A small helical binder for a Collinsella nucleotidyltransferase domain

The target is a nucleotidyltransferase domain-containing protein from an unclassified Collinsella, and the sequence used here may be just one domain of it. The binder is a 93-residue miniprotein.

Target sequence: MRTLEEARNTLQISQEDIDFIIEGILRAGEPIVIIAYGSRARGEADEYSDYDILCLSALEGCELKEHSLAADGELWGLARDLDFLVLNVDEFRAGLKAGNEFACDVDRDGVVLYGTV

Starting binder: MRPEEALKKVIDALGDEYGELTDDVRDKIIKIHDDFFKENPNPTEPALAKAFIGLEAIVVKYQTPDLSDAKFNKIHKKVLKRAKEIHKDYKAN

Predicted complex (target, then binder):
């Protein structure tokens, strides 16, 4: 994964939208990391492409779902279509070790917006 | 469309996607709906959006607490998309 500083020109996501996403997610709970992935992270998007955002959390089960729902409520006002996903961090790491395609794609292409993995 | 009609459409979407709502869950949702509009007769779009999400949280917590994370993510995306479409219709008038 790359840092936001390294990938800023590739993502084509404004700092205003990045700040909105981070602040909204933080109001809903405390993630371990927030990652931009997908076509924007690969440099394959245009300015109208969806934002693909992954939040890795220490939470699981009902608590993870509550965080996911609360975060979507906070992010509702974003003008761009948002594909937002919350996963348990240990399950993500296990998937990466096992060669899960999504986890591998995120690890290869992802851009860290907040926190560390 | 009126905010009450918009919220009723979201309640219908929840039943369609999570399965027919139990009486207990339906009663909780109705009370939350009524209390929300009593306190917010002309809600802002963000406030109405949070109310919609709050209703989904009740379904997840009390009706489908054992739903897998994968199934939740799939269903939630469908509900959220439907809720946003309902909100577009609300804003158009």
């Amino acid at each position: 994964m790359r840092t936001l500083e390294e990938a800023r020109n590739t993502l084509q996501i404004s700092q205003e939208d990045i700040d909105f996403i981070i602040e909204g997610i933080l109001r809903a709970g405390e993630p371990i990391v927030i990652i931009a992935y997908g076509s924007r992270a690969r440099g394959e998007a245009d300015e109208y492409s969806d934002y693909d955002i992954l939040c890795l959390s220490a939470l699981e089960g009902c608590e993870l779902k509550e965080h996911s729902l609360a975060a979507d409520g906070e992010l509702w006002g974003l003008a761009r279509d948002l594909d937002f996903l919350v996963l348990n961090v240990d399950e993500f790491r296990a998937g990466l070790k096992a060669g899960n395609e999504f986890a591998c794609d995120v690890d290869r292409d992802g851009v860290v917006l907040y926190g560390t993995v | 469309m009126r905010p009450e009609e918009a919220l009723k459409k979201v309640i219908d979407a929840l039943g369609d996607e999570y399965g027919e709502l139990t009486d207990d869950v339906r009663d909780k949702i109705i009370k939350i709906h009524d209390d929300f509009f009593k306190e917010n007769p002309n809600p802002t779009e963000p406030a109405l959006a949070k109310a919609f999400i709050g209703l989904e949280a009740i379904v997840v917590k009390y009706q489908t607490p054992d739903l897998s994370d994968a199934k939740f993510n799939k269903i939630h995306k469908k509900v959220l998309k439907r809720a946003k479409e309902i909100h577009k219709d609300y804003k158009a008038n």

The site combines a helical stretch of the target, from C62 to W76, with strand residues D83 to L87 and nearby E91. It mixes the nonpolar L69 and W76 with charged groups such as K65, D72, E74 and D83. The binder meets it with helices 3 and 4 and the loop between them. Below, target residues are always labelled as such, and all others belong to the binder. Every structure and effect described here comes from comparing computer predictions of the interface, not from measurement.

The starting design is the initial running best. The first mutant carries I53N, replacing a helix 3 isoleucine that packs against target L69. This is predicted to strengthen binding, and the mutant becomes the running best. N53 still touches target L69, and it hydrogen bonds to that residue's backbone and to target D72. These bonds probably explain the gain, perhaps helped by new packing of K50 on target G73 and E74.

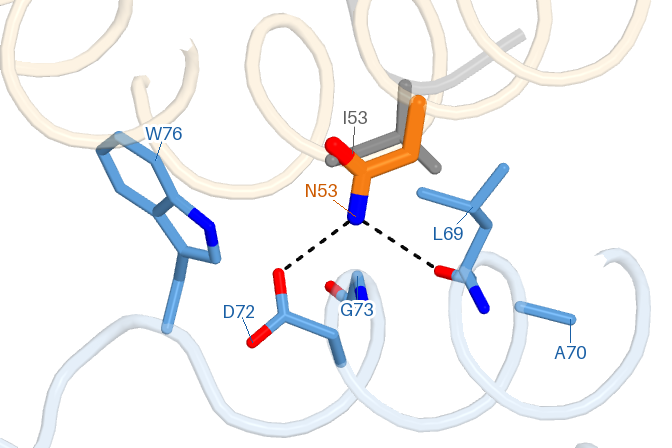
I53N beside target L69, D72 and W76, with the old side chain in gray, the new one in orange and target residues in blue. Only one of the repeated predictions is pictured each time, with dashes for its possible hydrogen bonds; the description keeps to bonds found in a majority of the models.

The next mutant pairs D35E, at a helix 2 position with no steady target contact, with N53I, which replaces the asparagine bonded to target L69 and D72. Predicted binding weakens, so neither is kept. E35 makes no steady contact either, while I53 only packs on target L69. Losing the hydrogen bonds is the likely cost.

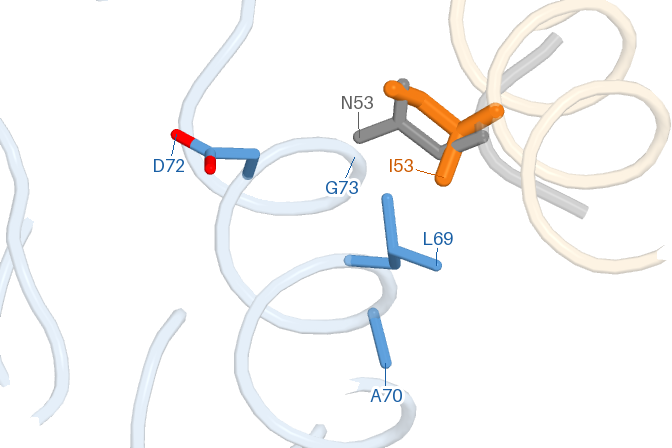
N53I near target L69, A70, D72 and G73.

A57S, D69I, H76N and K91F come together. A57 grazes target L69, and K91 has no steady contact. D69 forms a salt bridge with target K65 but lies near the like-charged target E91, while H76 packs on target L69 and hydrogen bonds to target D72. The set is predicted to strengthen binding and is carried forward. I69 packs on target L64, N76 keeps the bond to target D72, and S57 and F91 add little contact. In the loop, P65 gains a backbone hydrogen bond to target K65, while N53 loses its bond to target D72. Trading charge repulsion for nonpolar packing at 69 may help, but no replacement can be credited alone.

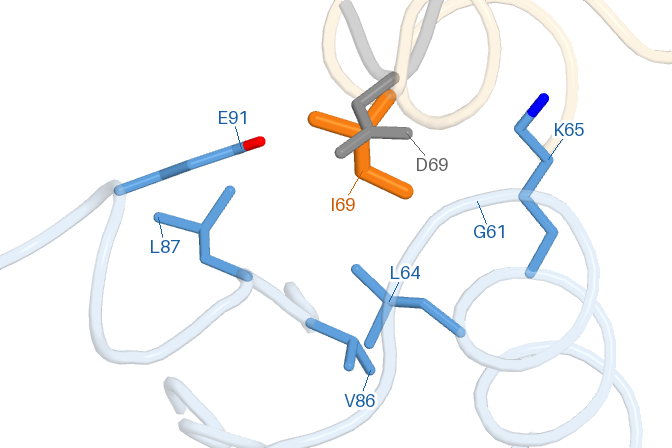
D69I among target L64, K65, V86 and E91.

N53I is now combined with H87Q. Here N53 bonds to the backbone of target L69, and H87 rests on target W76. Predicted binding is essentially unchanged, and the running best stands. I53 packs on target L69 and W76, and Q87 both packs on and hydrogen bonds to that tryptophan, which L80 no longer contacts. With its bond to target D72 already gone, the asparagine may have less advantage to lose.

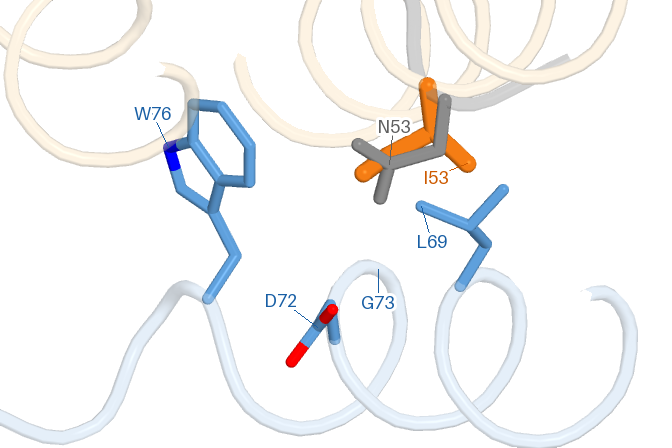
N53I with target L69, D72, G73 and W76.

A49I enlarges an alanine lying against target W76, and P65Q replaces the proline whose backbone bonds to target K65. The pair is predicted to weaken binding and is dropped. I49 still meets target W76, but L80 and H87 lose it, suggesting that the branched side chain crowds them out. Q65 only brushes the target, and a backbone bond to target K65 forms from T64 instead. Either replacement could be responsible.

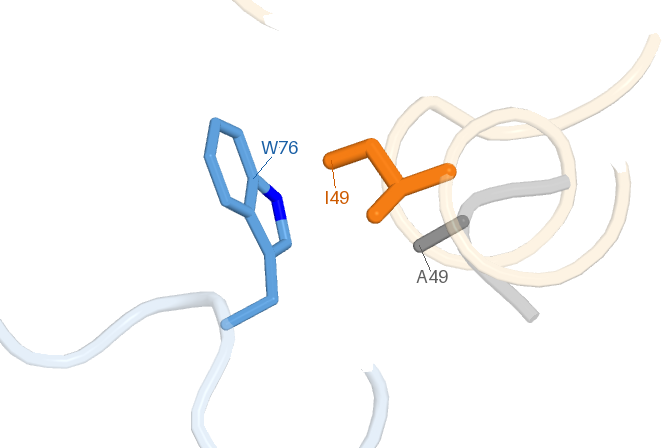
A49I next to target W76.

I69W and N76K act on helix 4, where I69 packs on target L64 and N76 bonds to target D72. Binding is expected to weaken, leaving the running best as it is. Yet W69 spreads over target L64, K65, V86 and L87, and K76 adds a salt bridge to target D72, a hydrogen bond to target S68 and packing on target L69. The contacts do not explain the loss.

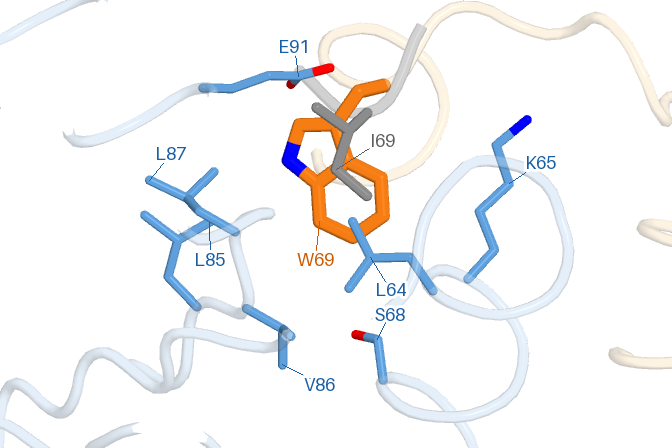
I69W among target L64, K65, V86 and L87.

K50F removes a salt bridge with target E74, and an accompanying N53I removes the hydrogen bond to the backbone of target L69. Together they are predicted to strengthen binding, and both enter the running best. F50 lies on target G73 and E74, I53 packs on target L69, D72 and W76, and F52 now reaches target W76 too. Glycine has no side chain, so it plausibly leaves a flat patch for an aromatic ring. Given its mixed showing earlier, I53 seems to depend on its neighbours, here joining a continuous nonpolar surface.

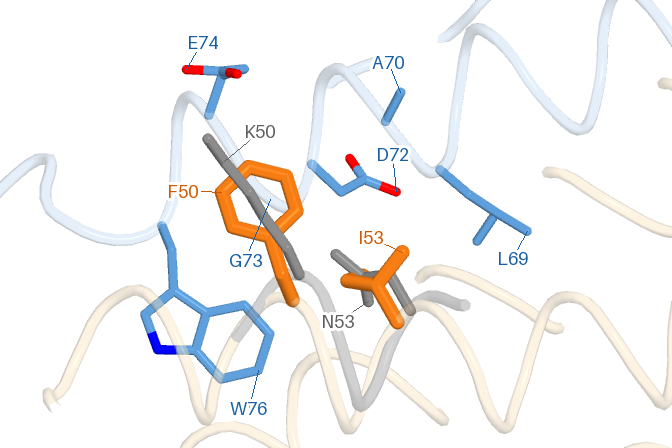
K50F and N53I along target L69, D72, G73, E74 and W76.

Another mutant combines P3R, I69D, N76D and L80I. P3 has no steady contact, I69 now packs on target L64 and V86, N76 bonds to target D72, and L80 packs on target D72 and W76. Predicted binding falls sharply, and the mutant is discarded. No reliable placement emerges, so new contacts cannot be read. The aspartates may be repelled by target E91 and D72.

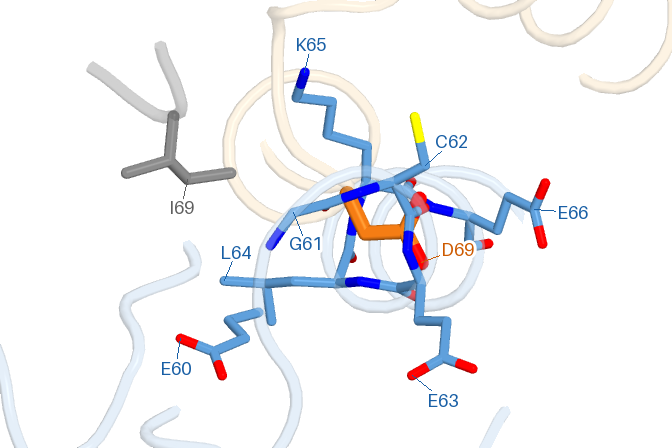
I69D laid onto the earlier design's pose, near target E63, L64, K65 and E66.

A49M lengthens the alanine on target W76, while E56D shortens a glutamate that packs on target L69. The prediction is weaker binding, so the running best holds. M49 touches target G73 and W76 and D56 still meets target L69, but F50 loses target E74. Methionine may nudge the neighbouring ring aside, though aspartate is also a poorer helix former than glutamate.

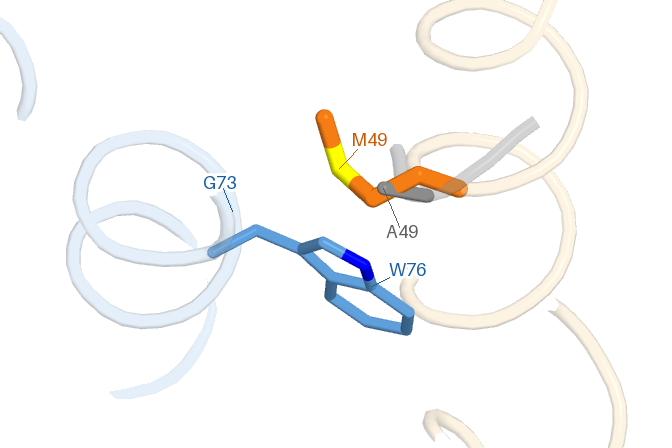
A49M beside target G73 and W76.

P65V, made alone, replaces the loop proline with the backbone bond to target K65. It is predicted to weaken binding greatly and is not kept. V65 has no steady contact, and I69 slips from target V86 to L87. Proline restricts backbone motion, so it probably holds the loop in a shape that suits the target. That would also fit the loss seen with the mutant containing P65Q.

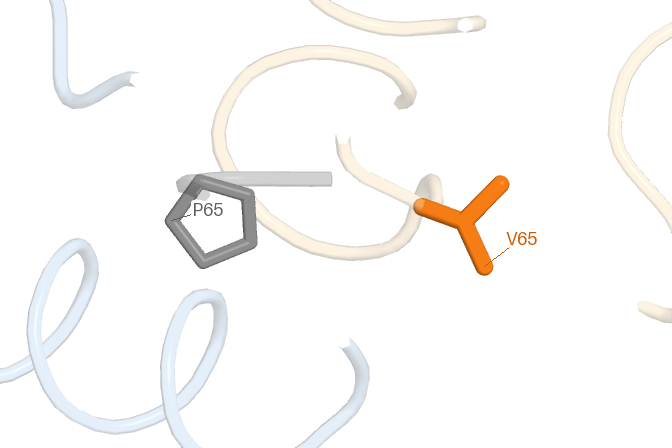
P65V, with the old binder laid onto the new pose and no target residue close enough to draw.

A49G, F50P, F72M and K77A span both contact helices. A49 touches target W76, F50 covers target G73 and E74, F72 packs on target K65, S68 and L69, and K77 pairs with target D83. A large drop in predicted binding rules the set out. G49 hardly reaches target W76, P50 meets target G73 and W76, M72 misses target S68, and A77 loses the salt bridge. The target strand also loses contacts from I69 and N73 at its V86. Glycine and proline may additionally unsettle helix 3, so the blame cannot be divided.

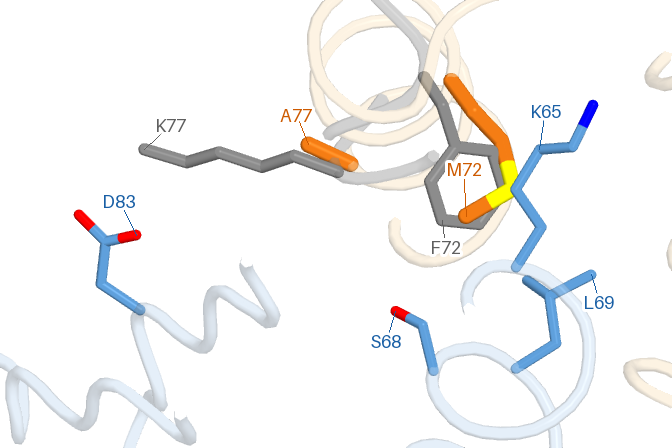
F72M and K77A with target K65, S68, L69 and D83.

F52Q replaces a ring that packs on target W76, and K77P replaces the lysine paired with target D83. Binding is predicted to be much weaker, and both are set aside. The binder finds no dependable position. Proline within helix 4 probably distorts it, on top of removing the positive charge, and glutamine is a poor substitute for an aromatic ring.

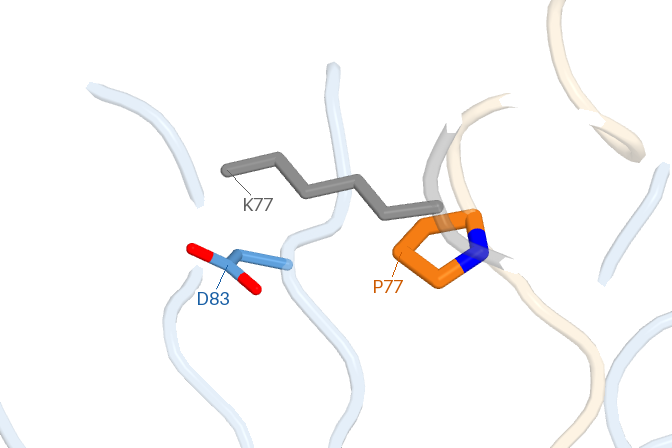
K77P laid onto the earlier design's pose, with target D83.

S57G, P65V, D66L and L80F are tried together. S57 grazes target E66 and L69, P65 bonds to target K65, D66 brushes that same lysine, and L80 packs on target D72 and W76. This mutant is predicted to weaken binding severely and is left behind. Its placement is too uncertain to interpret. P65V was damaging alone and may suffice as an explanation, so little is learned about the others.

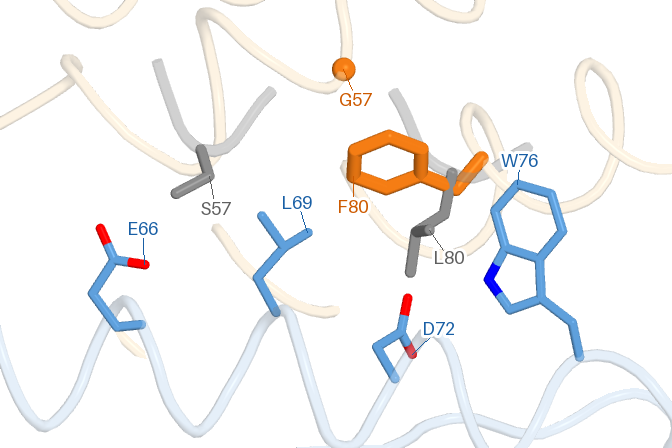
L80F and S57G near target E66, L69, D72 and W76.

F52S, L67V, N73E and A83T follow. F52 packs on target W76 and A83 skims it, L67 makes a backbone bond to target K65, and N73 packs on target L85 while bonding to the backbone of target V86. Computed binding drops steeply, and the running best is retained. There is no trustworthy arrangement to inspect. Serine gives up the aromatic packing, and glutamate, unlike asparagine, cannot donate a side-chain hydrogen bond to the strand; either could contribute.

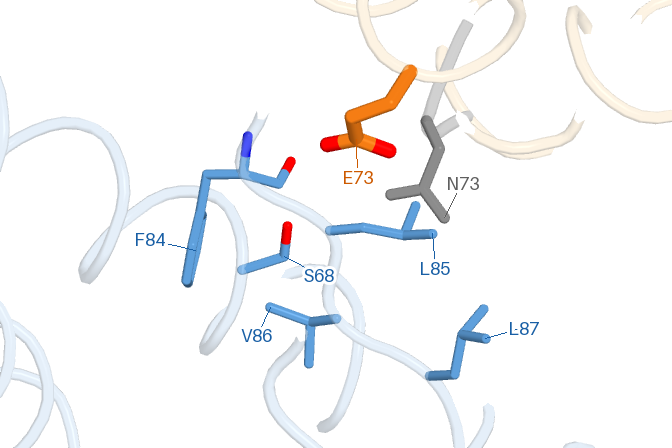
N73E beside target S68, L85, V86 and L87.

F52Y adds a hydroxyl to the ring resting on target W76. It leaves predicted binding about the same, so F52 stays. Y52 makes the same contact, suggesting that the ring does the work and the hydroxyl is merely tolerated.

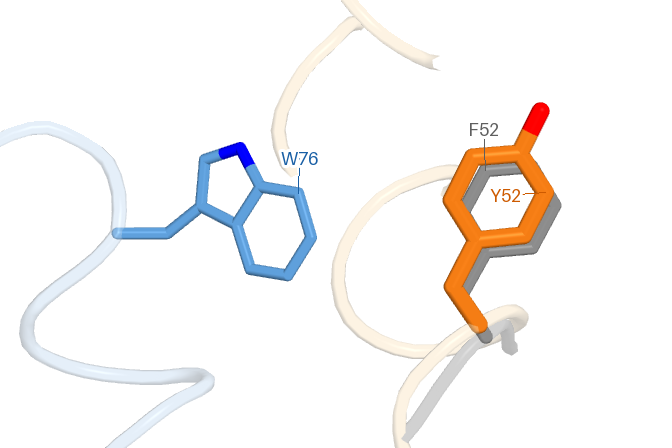
F52Y against target W76.

D66Y replaces the loop aspartate that brushes target K65, and K77R replaces the lysine paired with target D83. Predicted binding weakens markedly, and neither goes forward. Y66 has no steady contact, while R77 forms salt bridges with both target D72 and D83. However, the binder shifts, so that F50 loses target E74 and I69 loses target V86. The extra salt bridge seemingly fails to compensate, though either replacement could cause the shift.

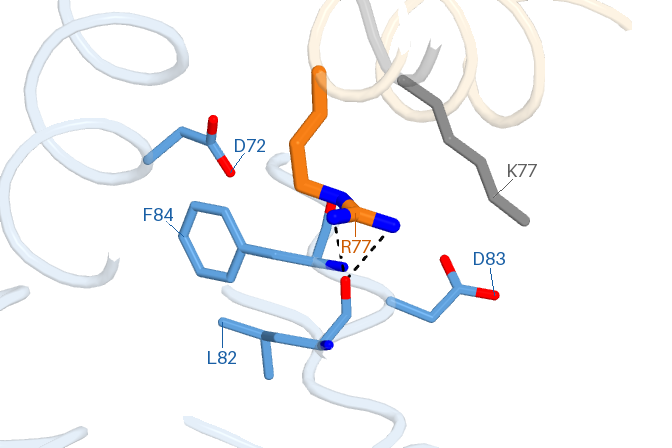
K77R with target D72, L82, D83 and F84.

T64D, I69V, F72T and K77L alter the loop and helix 4. T64 grazes target K65, I69 packs on target L64 and V86, F72 covers target K65, S68 and L69, and K77 pairs with target D83. The mutant is predicted to bind far more weakly and is not adopted. No convincing complex forms in the model, plausibly because two packing side chains shrink just as the salt bridge disappears.

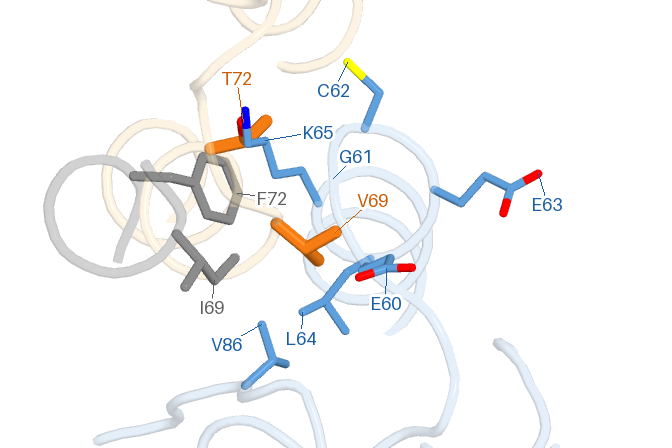
I69V and F72T laid onto the earlier design's pose, near target L64, K65 and V86.

The overall best design therefore carries K50F, A57S, D69I, H76N and K91F, with position 53 back at isoleucine. It is predicted to bind far more strongly than the start, and its interface is modelled with confidence.

Final binder: MRPEEALKKVIDALGDEYGELTDDVRDKIIKIHDDFFKENPNPTEPALAFAFIGLESIVVKYQTPDLSIAKFNKINKKVLKRAKEIHKDYFAN

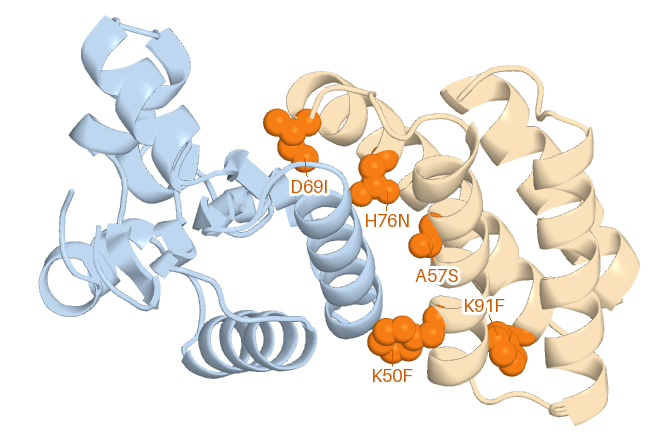
The final complex, with the target in pale blue, the binder in pale orange and side chains that differ from the start as orange spheres.

The predictions favor a largely nonpolar face on helix 3: a small residue at 49, phenylalanine at 50 over target G73 and E74, phenylalanine or tyrosine at 52 against target W76, and isoleucine at 53 when F50 is beside it. L80, K84 and H87 complete the packing around target W76, while E56 and V60 rest on target L69 and K65. In the loop, they favor proline at 65, which, like L67, makes a backbone bond to target K65.

On helix 4, they favor a medium-sized nonpolar residue at 69 for target L64 and V86, and phenylalanine at 72 over target K65, S68 and L69. The polar anchors are N73 to the backbone of target V86, N76 to target D72, and K77 to target D83. Every mutant that alters K77 is predicted to bind much more weakly, although none changes it alone.

The clearest thing to avoid is losing P65. With less certainty, because the replacements came in groups, the predictions also discourage bulk at 49, acids at 69, 73 or 76, the loss of rings at 50, 52 or 72, and proline or glycine within the contact helices. Larger side chains that simply add contacts offer no assurance of stronger predicted binding.